# A nanobody interface with a DUF2188 domain-containing protein

The starting design is a nanobody that sets its CDR2, neighbouring framework and parts of CDR1 and CDR3 against a DUF2188 domain-containing protein from Gammaproteobacteria. All structures and outcomes described here come from computational prediction, not measurement.

Target sequence: MSVIMKCTTKARIRILKGGWQVAEDDDESKYVKNLAVNLSIVGNEKNGYHLLMEPEGCFVADSHYESIAEAKEDASDSLGVKDSDWV

Starting nanobody: QVQLVESGGGLVQPRGSLRLSCAASGFTVIEVYMSWYRQAPGKEREMVSTIIKGTNQKNYSDSVKGRFTISRDNAKNTVYLHMNSLKPEDTAVYYCNAEDEDFDPWGQGTQVTVSS

Predicted structure:
């Protein structure tokens, strides 16, 4: 799949046994770490688009969308990524 | 009454494909973290893929990313592992796992064998 755009941000990441998720705002667990997160949107119009999120030291997360706009919306909602952050 | 039943394993040639199924009962698959793990003889059980509760976020180990896809069918209360481009190194017993806090049931596993 072709890489369309990338960015990097920092986020509060809750470490799970089998992966990770973005920590809730009020999550005070010792399993929450502040990590750099590499993001990319890959794919094409025919097969759809994947938002890939990879916090430092964590497994890659992959969410599928029908449009780049939806993928960007997820990144914004989840990690606070702004449209101007993408390169 | 909590149960996870894996199926779909078998013998396959390299570069082949398989779909594993994990039918769950006694709980709802979208409400927990659902994972596939695998264990080859003499090795530790390792994470393969996880689908995050209540979301479409899916995590993959480096060894399977780009080749395997996890999916969830809420109507059937079933999780799938679609395995493509299979390699002999993928030979293992594959286990379905559900997790949430103190909830951690495991299935009995299904054997996948990729011939050399």
């Amino acid at each position: 799949m072709s890489v369309i755009m990338k960015c990097t941000t920092k986020a509060r990441i809750r470490i799970l046994k089998g992966g990770w998720q973005v920590a809730e705002d009020d999550d005070e667990s010792k399993y929450v770490k502040n990590l750099a997160v590499n993001l990319s949107i890959v794919g094409n119009e025919k097969n759809g688009y994947h938002l890939l999120m990879e916090p430092e030291g964590c497994f890659v997360a992959d969410s599928h969308y029908e449009s780049i706009a939806e993928a960007k919306e997820d990144a914004s909602d989840s990690l606070g990524v702004k449209d101007s952050d993408w390169v | 009454q909590v149960q996870l039943v894996e199926s779909g394993g078998g013998l396959v040639q390299p570069r082949g494909s398989l779909r594993l199924s994990c039918a769950a009962s006694g709980f709802t698959v979208i409400e927990v973290y659902m994972s596939w793990y695998r264990q080859a003889p003499g090795k530790e059980r390792e994470m393969v893929s996880t689908i995050i509760k209540g979301t479409n976020q899916k995590n993959y180990s480096d060894s399977v990313k780009g080749r395997f896809t996890i999916s969830r069918d809420n109507a059937k209360n079933t999780v799938y592992l679609h395995m493509n481009s299979l390699k002999p190194e993928d030979t293992a017993v594959y286990y379905c796992n559900a997790e949430d806090e103190d909830f951690d049931p495991w299935g009995q596993g299904t054997q996948v064998t990729v011939s050399s």

Numbering runs sequentially along each chain, without an antibody scheme. The binder's Lys58 and Tyr60 form backbone hydrogen bonds with target Asp62 and Val60. Its Thr50 bonds to the backbone of target Gly18, Tyr33 lies against target Leu16 and Gln21, and Asp104 forms a salt bridge with target Lys17. Each round alters the parent sequence, the best design so far.

## The CDR2 strand and adjoining positions

The first round puts methionine in place of Asn59 and glutamate in place of Asp104, and it would seem that this leaves predicted affinity higher. Asn59 only grazes the target, whereas methionine packs against its Gly19, Trp20, Phe59 and Ala61, a nonpolar patch suited to a flexible, hydrophobic side chain. Glu104 keeps the salt bridge and adds packing on target Lys17. The binder's Glu99 gains a backbone bond to that lysine, while Gln57 loses hold of target Trp20 and Ala61. Neither substitution is tested alone, and both enter the parent sequence.

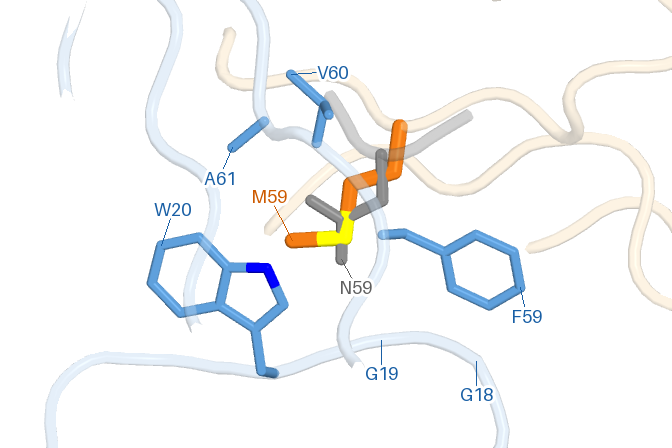
Methionine in place of Asn59 beside target Gly19, Trp20, Phe59 and Ala61, with the old side chain gray, the new one orange and target residues blue. Each close-up shows one of several predicted models, with close polar atoms joined by dashes; a bond that most other predictions lack is treated as absent in the text.

Per the model, lysine in place of Thr50 with arginine in place of Met59 probably impairs recognition severely. No reliable binding position emerges. Long, charged side chains plausibly suit neither threonine's close fit against target Gly18 nor methionine's nonpolar patch.

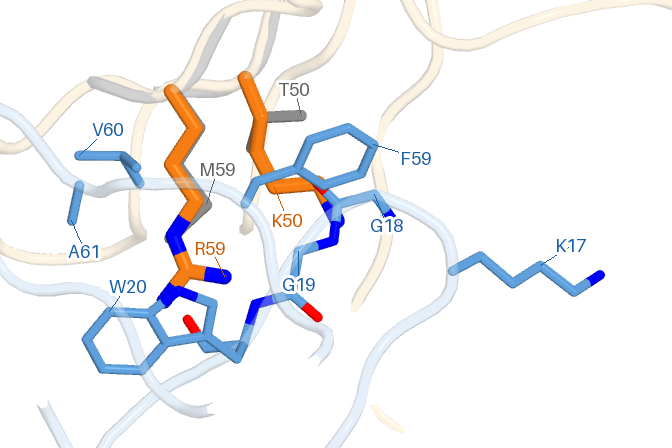
Lysine in place of Thr50 and arginine in place of Met59, overlaid on the earlier design's pose near target Gly18, Trp20 and Phe59.

With arginine in place of Tyr33 and aspartate in place of Ser35, predicted affinity decreases, and the binder's placement becomes uncertain. Tyr33 packs on target Leu16 and bonds to Gln21, while Ser35 just reaches target Gly18. Either new charge may be difficult to accommodate there.

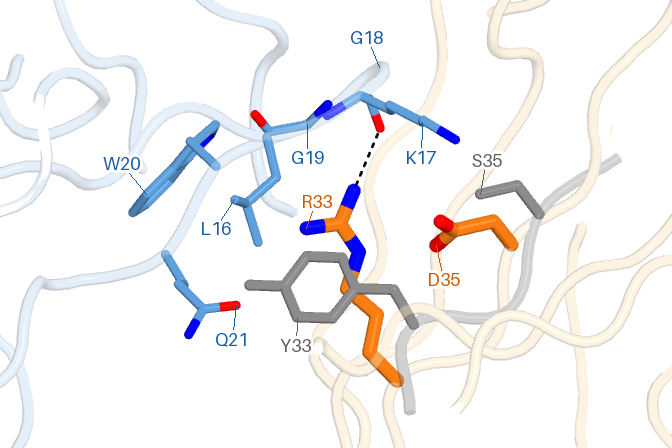
Arginine in place of Tyr33 and aspartate in place of Ser35, with target Leu16, Gly18 and Gln21.

Serine in place of Lys58, together with asparagine in place of Met59, would seem to leave computed affinity far lower. The complex is no longer well defined. Restoring asparagine presumably sacrifices methionine's packing, though serine may also disturb the binder's backbone pairing with target Asp62.

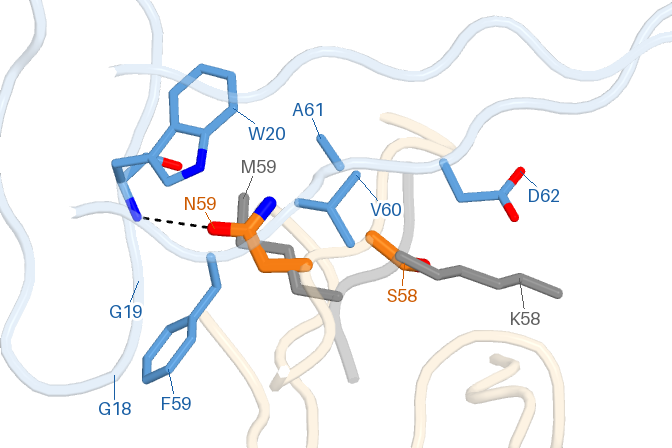
Serine in place of Lys58 and asparagine in place of Met59, with target Trp20, Phe59 and Asp62.

## The CDR2 loop and CDR3

Aspartate in place of Lys53 and tyrosine in place of Glu99 probably weaken recognition greatly, according to the model, which cannot settle on a pose. Lys53 merely brushes target Gln21, but Glu99 packs on target Leu16 and Lys17 and bonds to the lysine's backbone. A bulky ring may fit poorly there, and the charge reversal at 53 may add to the cost.

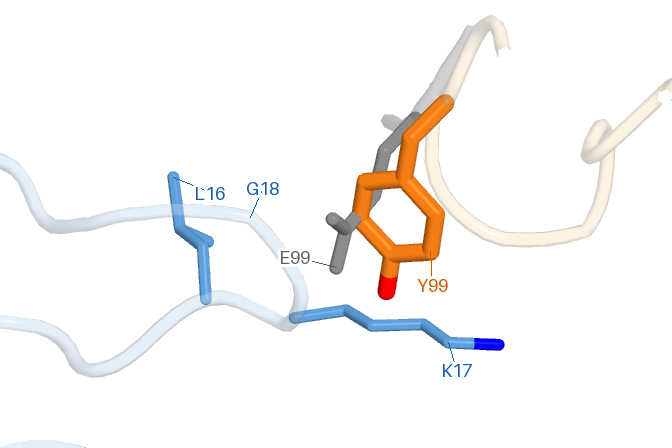
Tyrosine in place of Glu99, with target Leu16, Lys17 and Gly18.

Predicted affinity falls steeply with glutamate in place of Gln57 and asparagine in place of Lys58, and the docking is unreliable. Gln57 lightly touches a region containing target Asp62 and Asp74. Adding an acid while removing the neighbouring positive charge could create repulsion.

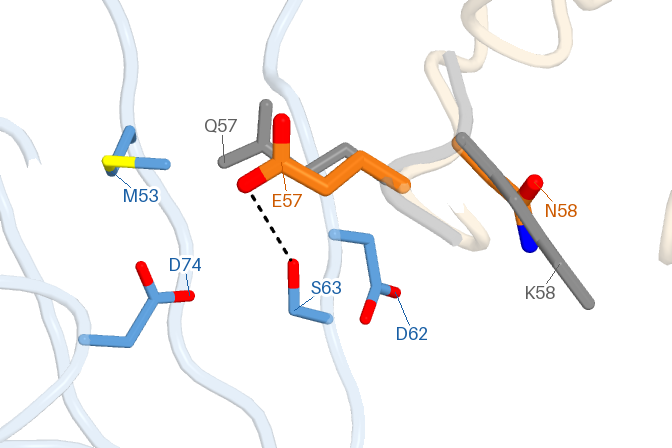
Glutamate in place of Gln57 and asparagine in place of Lys58, near target Met53, Asp62, Ser63 and Asp74.

It would seem that arginine in place of Lys58 with tyrosine in place of Glu99 leaves modelled affinity lower. Arg58 preserves the backbone bond to target Asp62, and the binder's Lys65 gains packing on target Val60. Tyr99, however, makes no lasting contact, which makes it the likelier liability.

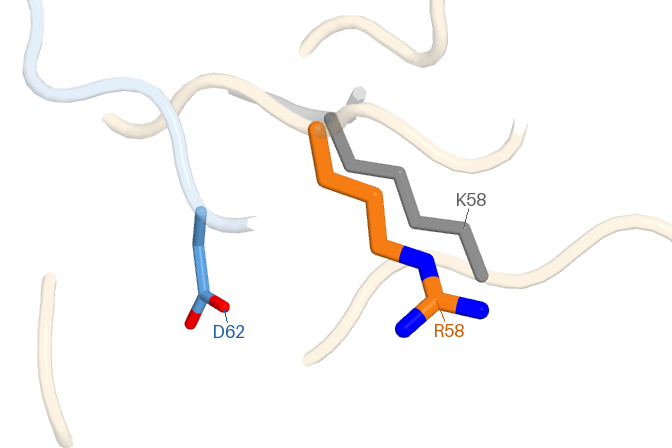
Arginine in place of Lys58, with target Asp62.

## Around target Gly18 and Gln21

Per the model, histidine in place of both Thr50 and Asn56 probably damages recognition badly. No dependable arrangement is found. Asn56 only skims target Asp62, so suspicion falls mainly on position 50, where a ring may crowd the target backbone that threonine bonds to.

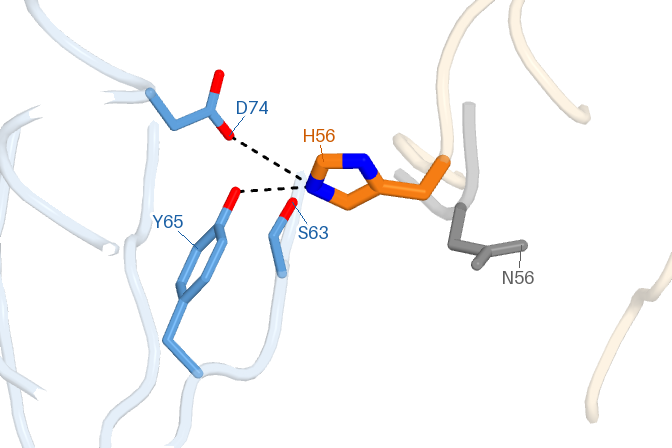
Histidine in place of Asn56, near target Ser63, Tyr65 and Asp74.

The variant with glutamate in place of Thr50 and histidine in place of Gln57 shows a large decrease in predicted affinity. Its pose is also unresolved. Gln57 contributes little contact, whereas Thr50 again gives way to a larger residue, suggesting limited room beside target Gly18.

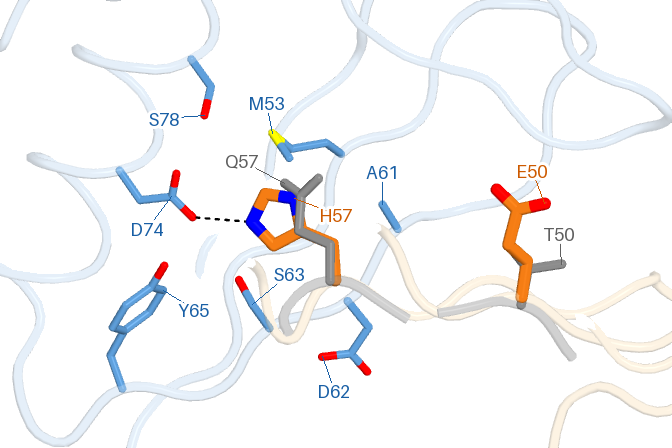
Glutamate in place of Thr50 and histidine in place of Gln57, with target Met53, Ala61, Asp62 and Asp74.

Serine in place of Lys58 and aspartate in place of Glu99 appear to leave expected affinity much lower, with no trustworthy complex. Shortening Glu99 could loosen its hold on target Lys17. Serine can in principle make lysine's backbone bond, so any harm at 58 may reflect lost charge or altered strand shape.

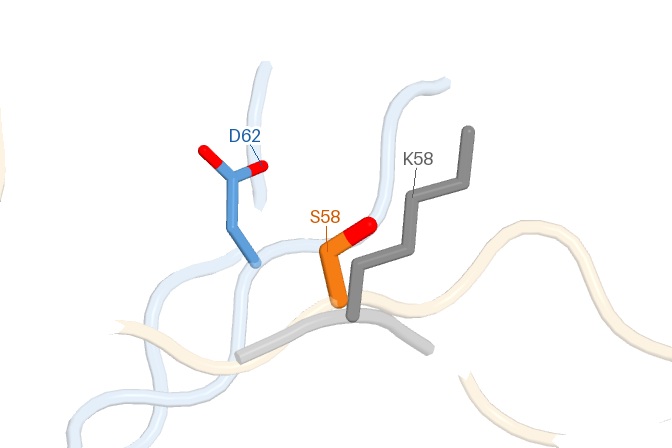
Serine in place of Lys58, with target Asp62.

In the model, phenylalanine in place of Tyr33 with lysine in place of Thr50 probably impairs recognition heavily. The binder finds no convincing position. Phenylalanine lacks the hydroxyl available for bonding to target Gln21, and lysine may again be too large beside target Gly18.

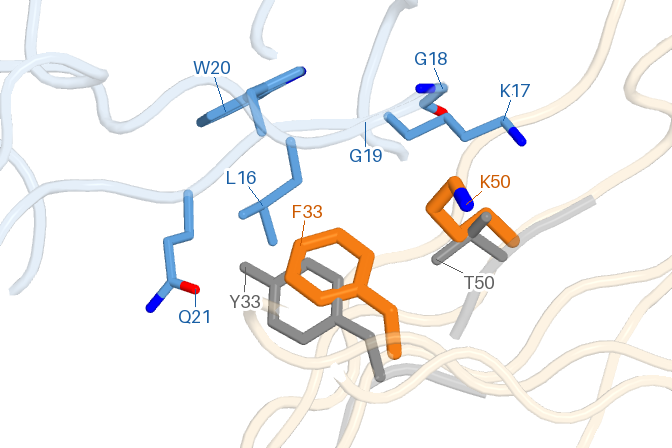
Phenylalanine in place of Tyr33 and lysine in place of Thr50, with target Leu16, Gly18 and Gln21.

With asparagine in place of Tyr33 and aspartate in place of Glu99, predicted affinity increases greatly. Asn33 retains a hydrogen bond to target Gln21 without tyrosine's packing, and Asp99 only grazes target Leu16, Lys17 and Gly18. These reduced contacts do not explain the gain, although smaller side chains might let the surfaces settle together. Both substitutions join the parent sequence. Since Asp99 is acceptable here, Ser58 becomes the stronger suspect in their earlier pairing.

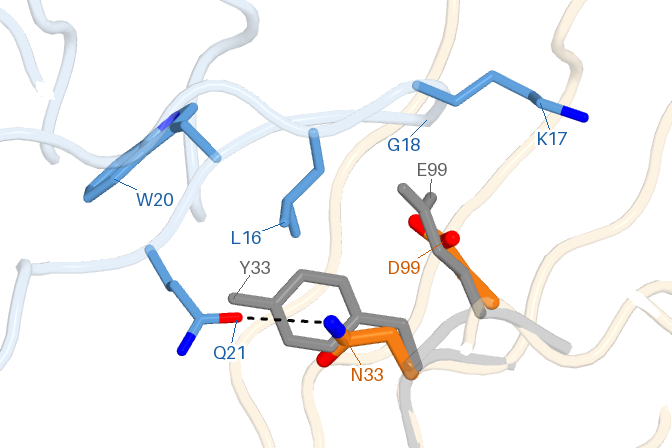
Asparagine in place of Tyr33 and aspartate in place of Glu99, with target Leu16, Lys17 and Gln21.

## The CDR2 tip and target Lys17

Tyrosine in place of Lys53 and aspartate in place of Asn56 would seem to leave predicted affinity far lower. Tyr53 brushes target Gln21 as lysine does, Asp56 loses a faint contact with target Asp62 and Ser63, and the binder's Gln57 gains packing on target Ala61. Such small changes hardly account for the loss, but a more negative loop may be repelled by the nearby acidic surface.

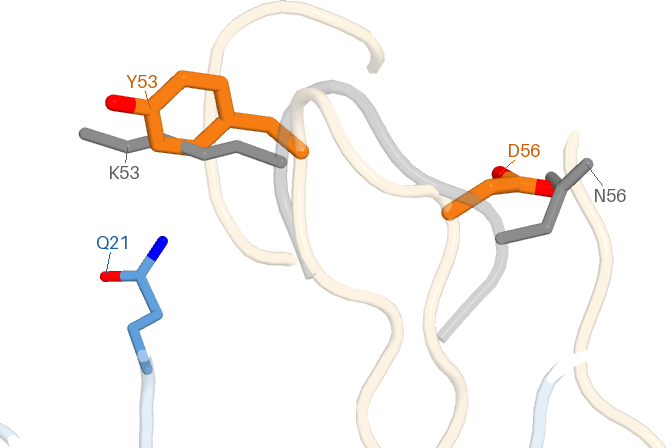
Tyrosine in place of Lys53 and aspartate in place of Asn56, with target Gln21.

Per the model, lysine in place of Thr55 with aspartate in place of Glu104 probably enhances recognition. Lys55 just reaches target Ser78, where threonine has no stable contact, and Asp104 maintains the salt bridge to target Lys17. The binder's Asn97 gains a hydrogen bond to that lysine, and Gln57 packs on target Ala61. Added positive charge may help, although the two effects cannot be separated. This variant becomes the parent sequence.

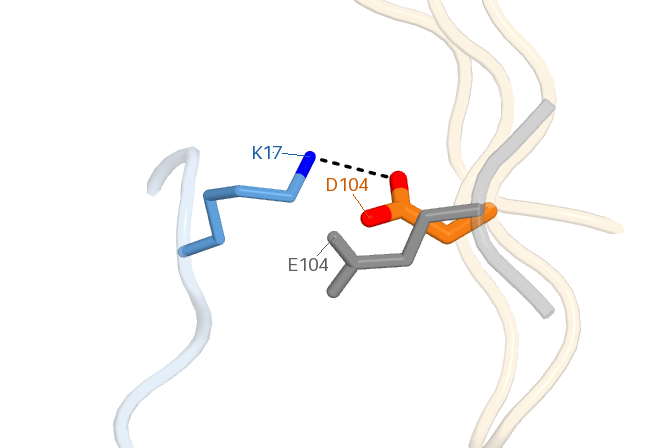
Aspartate in place of Glu104, with target Lys17.

Computed affinity decreases with phenylalanine in place of Lys53 and serine in place of Asn97. Serine still bonds to target Lys17, while phenylalanine loses the slight contact with target Gln21. The contacts explain little, and the missing positive charge may matter more.

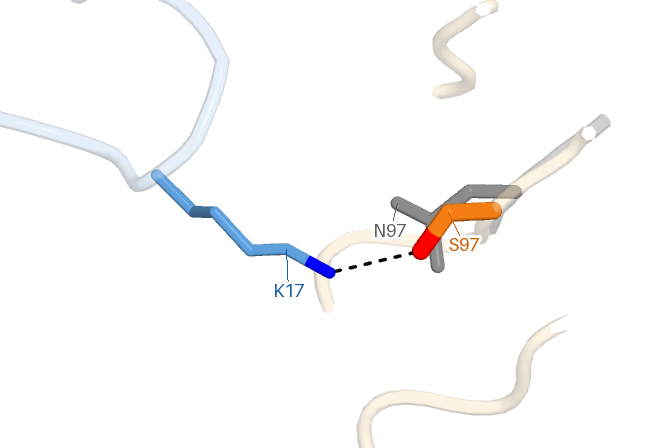
Serine in place of Asn97, with target Lys17.

It would seem that asparagine in place of Lys53 and histidine in place of Asn56 leave predicted affinity lower. Position 53 still grazes target Gln21, and position 56 target Asp62 and Ser63. With contacts essentially unchanged, removal of the lysine's charge is again a possible cause.

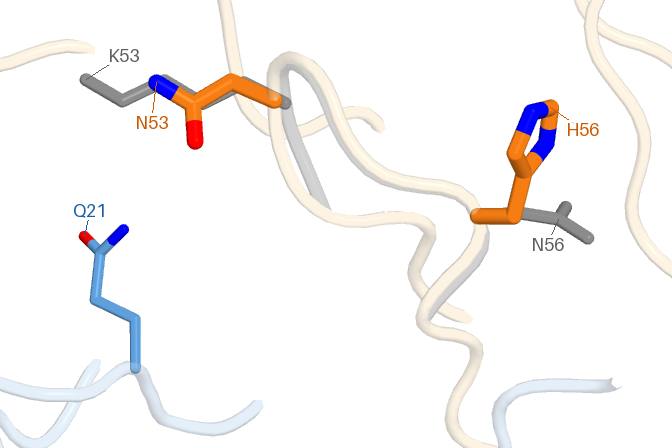
Asparagine in place of Lys53 and histidine in place of Asn56, with target Gln21.

## The interface as a whole

The best design comes from the fourteenth round and carries Asn33, Lys55, Met59 and Asp99, with position 104 back at aspartate. Its interface is confidently modelled, and its predicted binding is far better than that of the start.

Final nanobody: QVQLVESGGGLVQPRGSLRLSCAASGFTVIEVNMSWYRQAPGKEREMVSTIIKGKNQKMYSDSVKGRFTISRDNAKNTVYLHMNSLKPEDTAVYYCNADDEDFDPWGQGTQVTVSS

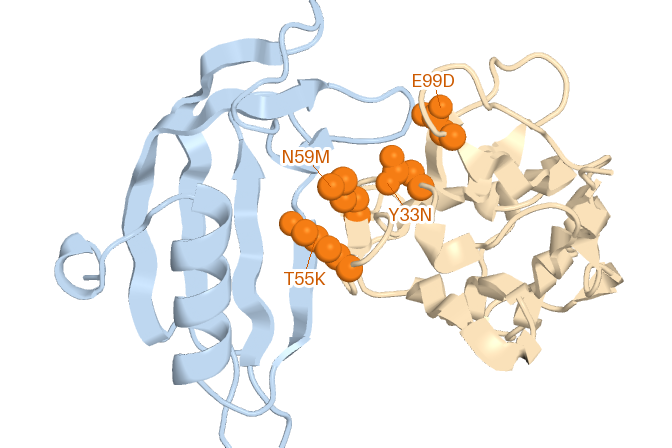
The final complex, with the target pale blue, the binder pale orange and side chains that differ from the start as orange spheres.

The predictions favor a hydrophobic side chain at binder position 59, where methionine covers target Gly19, Trp20, Phe59 and Ala61 and Met47 packs alongside. They favor a small hydroxyl-bearing threonine at 50 against target Gly18, and lysine at 58, whose backbone pairs with target Asp62. Target Lys17 is held by an acid at 104, a hydrogen bond from Asn97, packing from Trp106 and a bond to its backbone from Tyr37, while Glu101 forms a salt bridge with target Arg14. Compact Asn33, bonded to target Gln21, is favored in combination with Asp99, as are lysines at 53 and 55.

Because every substitution is tested in a pair, the cautions are inferences. The predictions argue against larger residues at 50, polar or charged residues at 59, tyrosine at 99, replacement of Lys53 or Lys58, and added acids at 56 or 57 near target Asp62.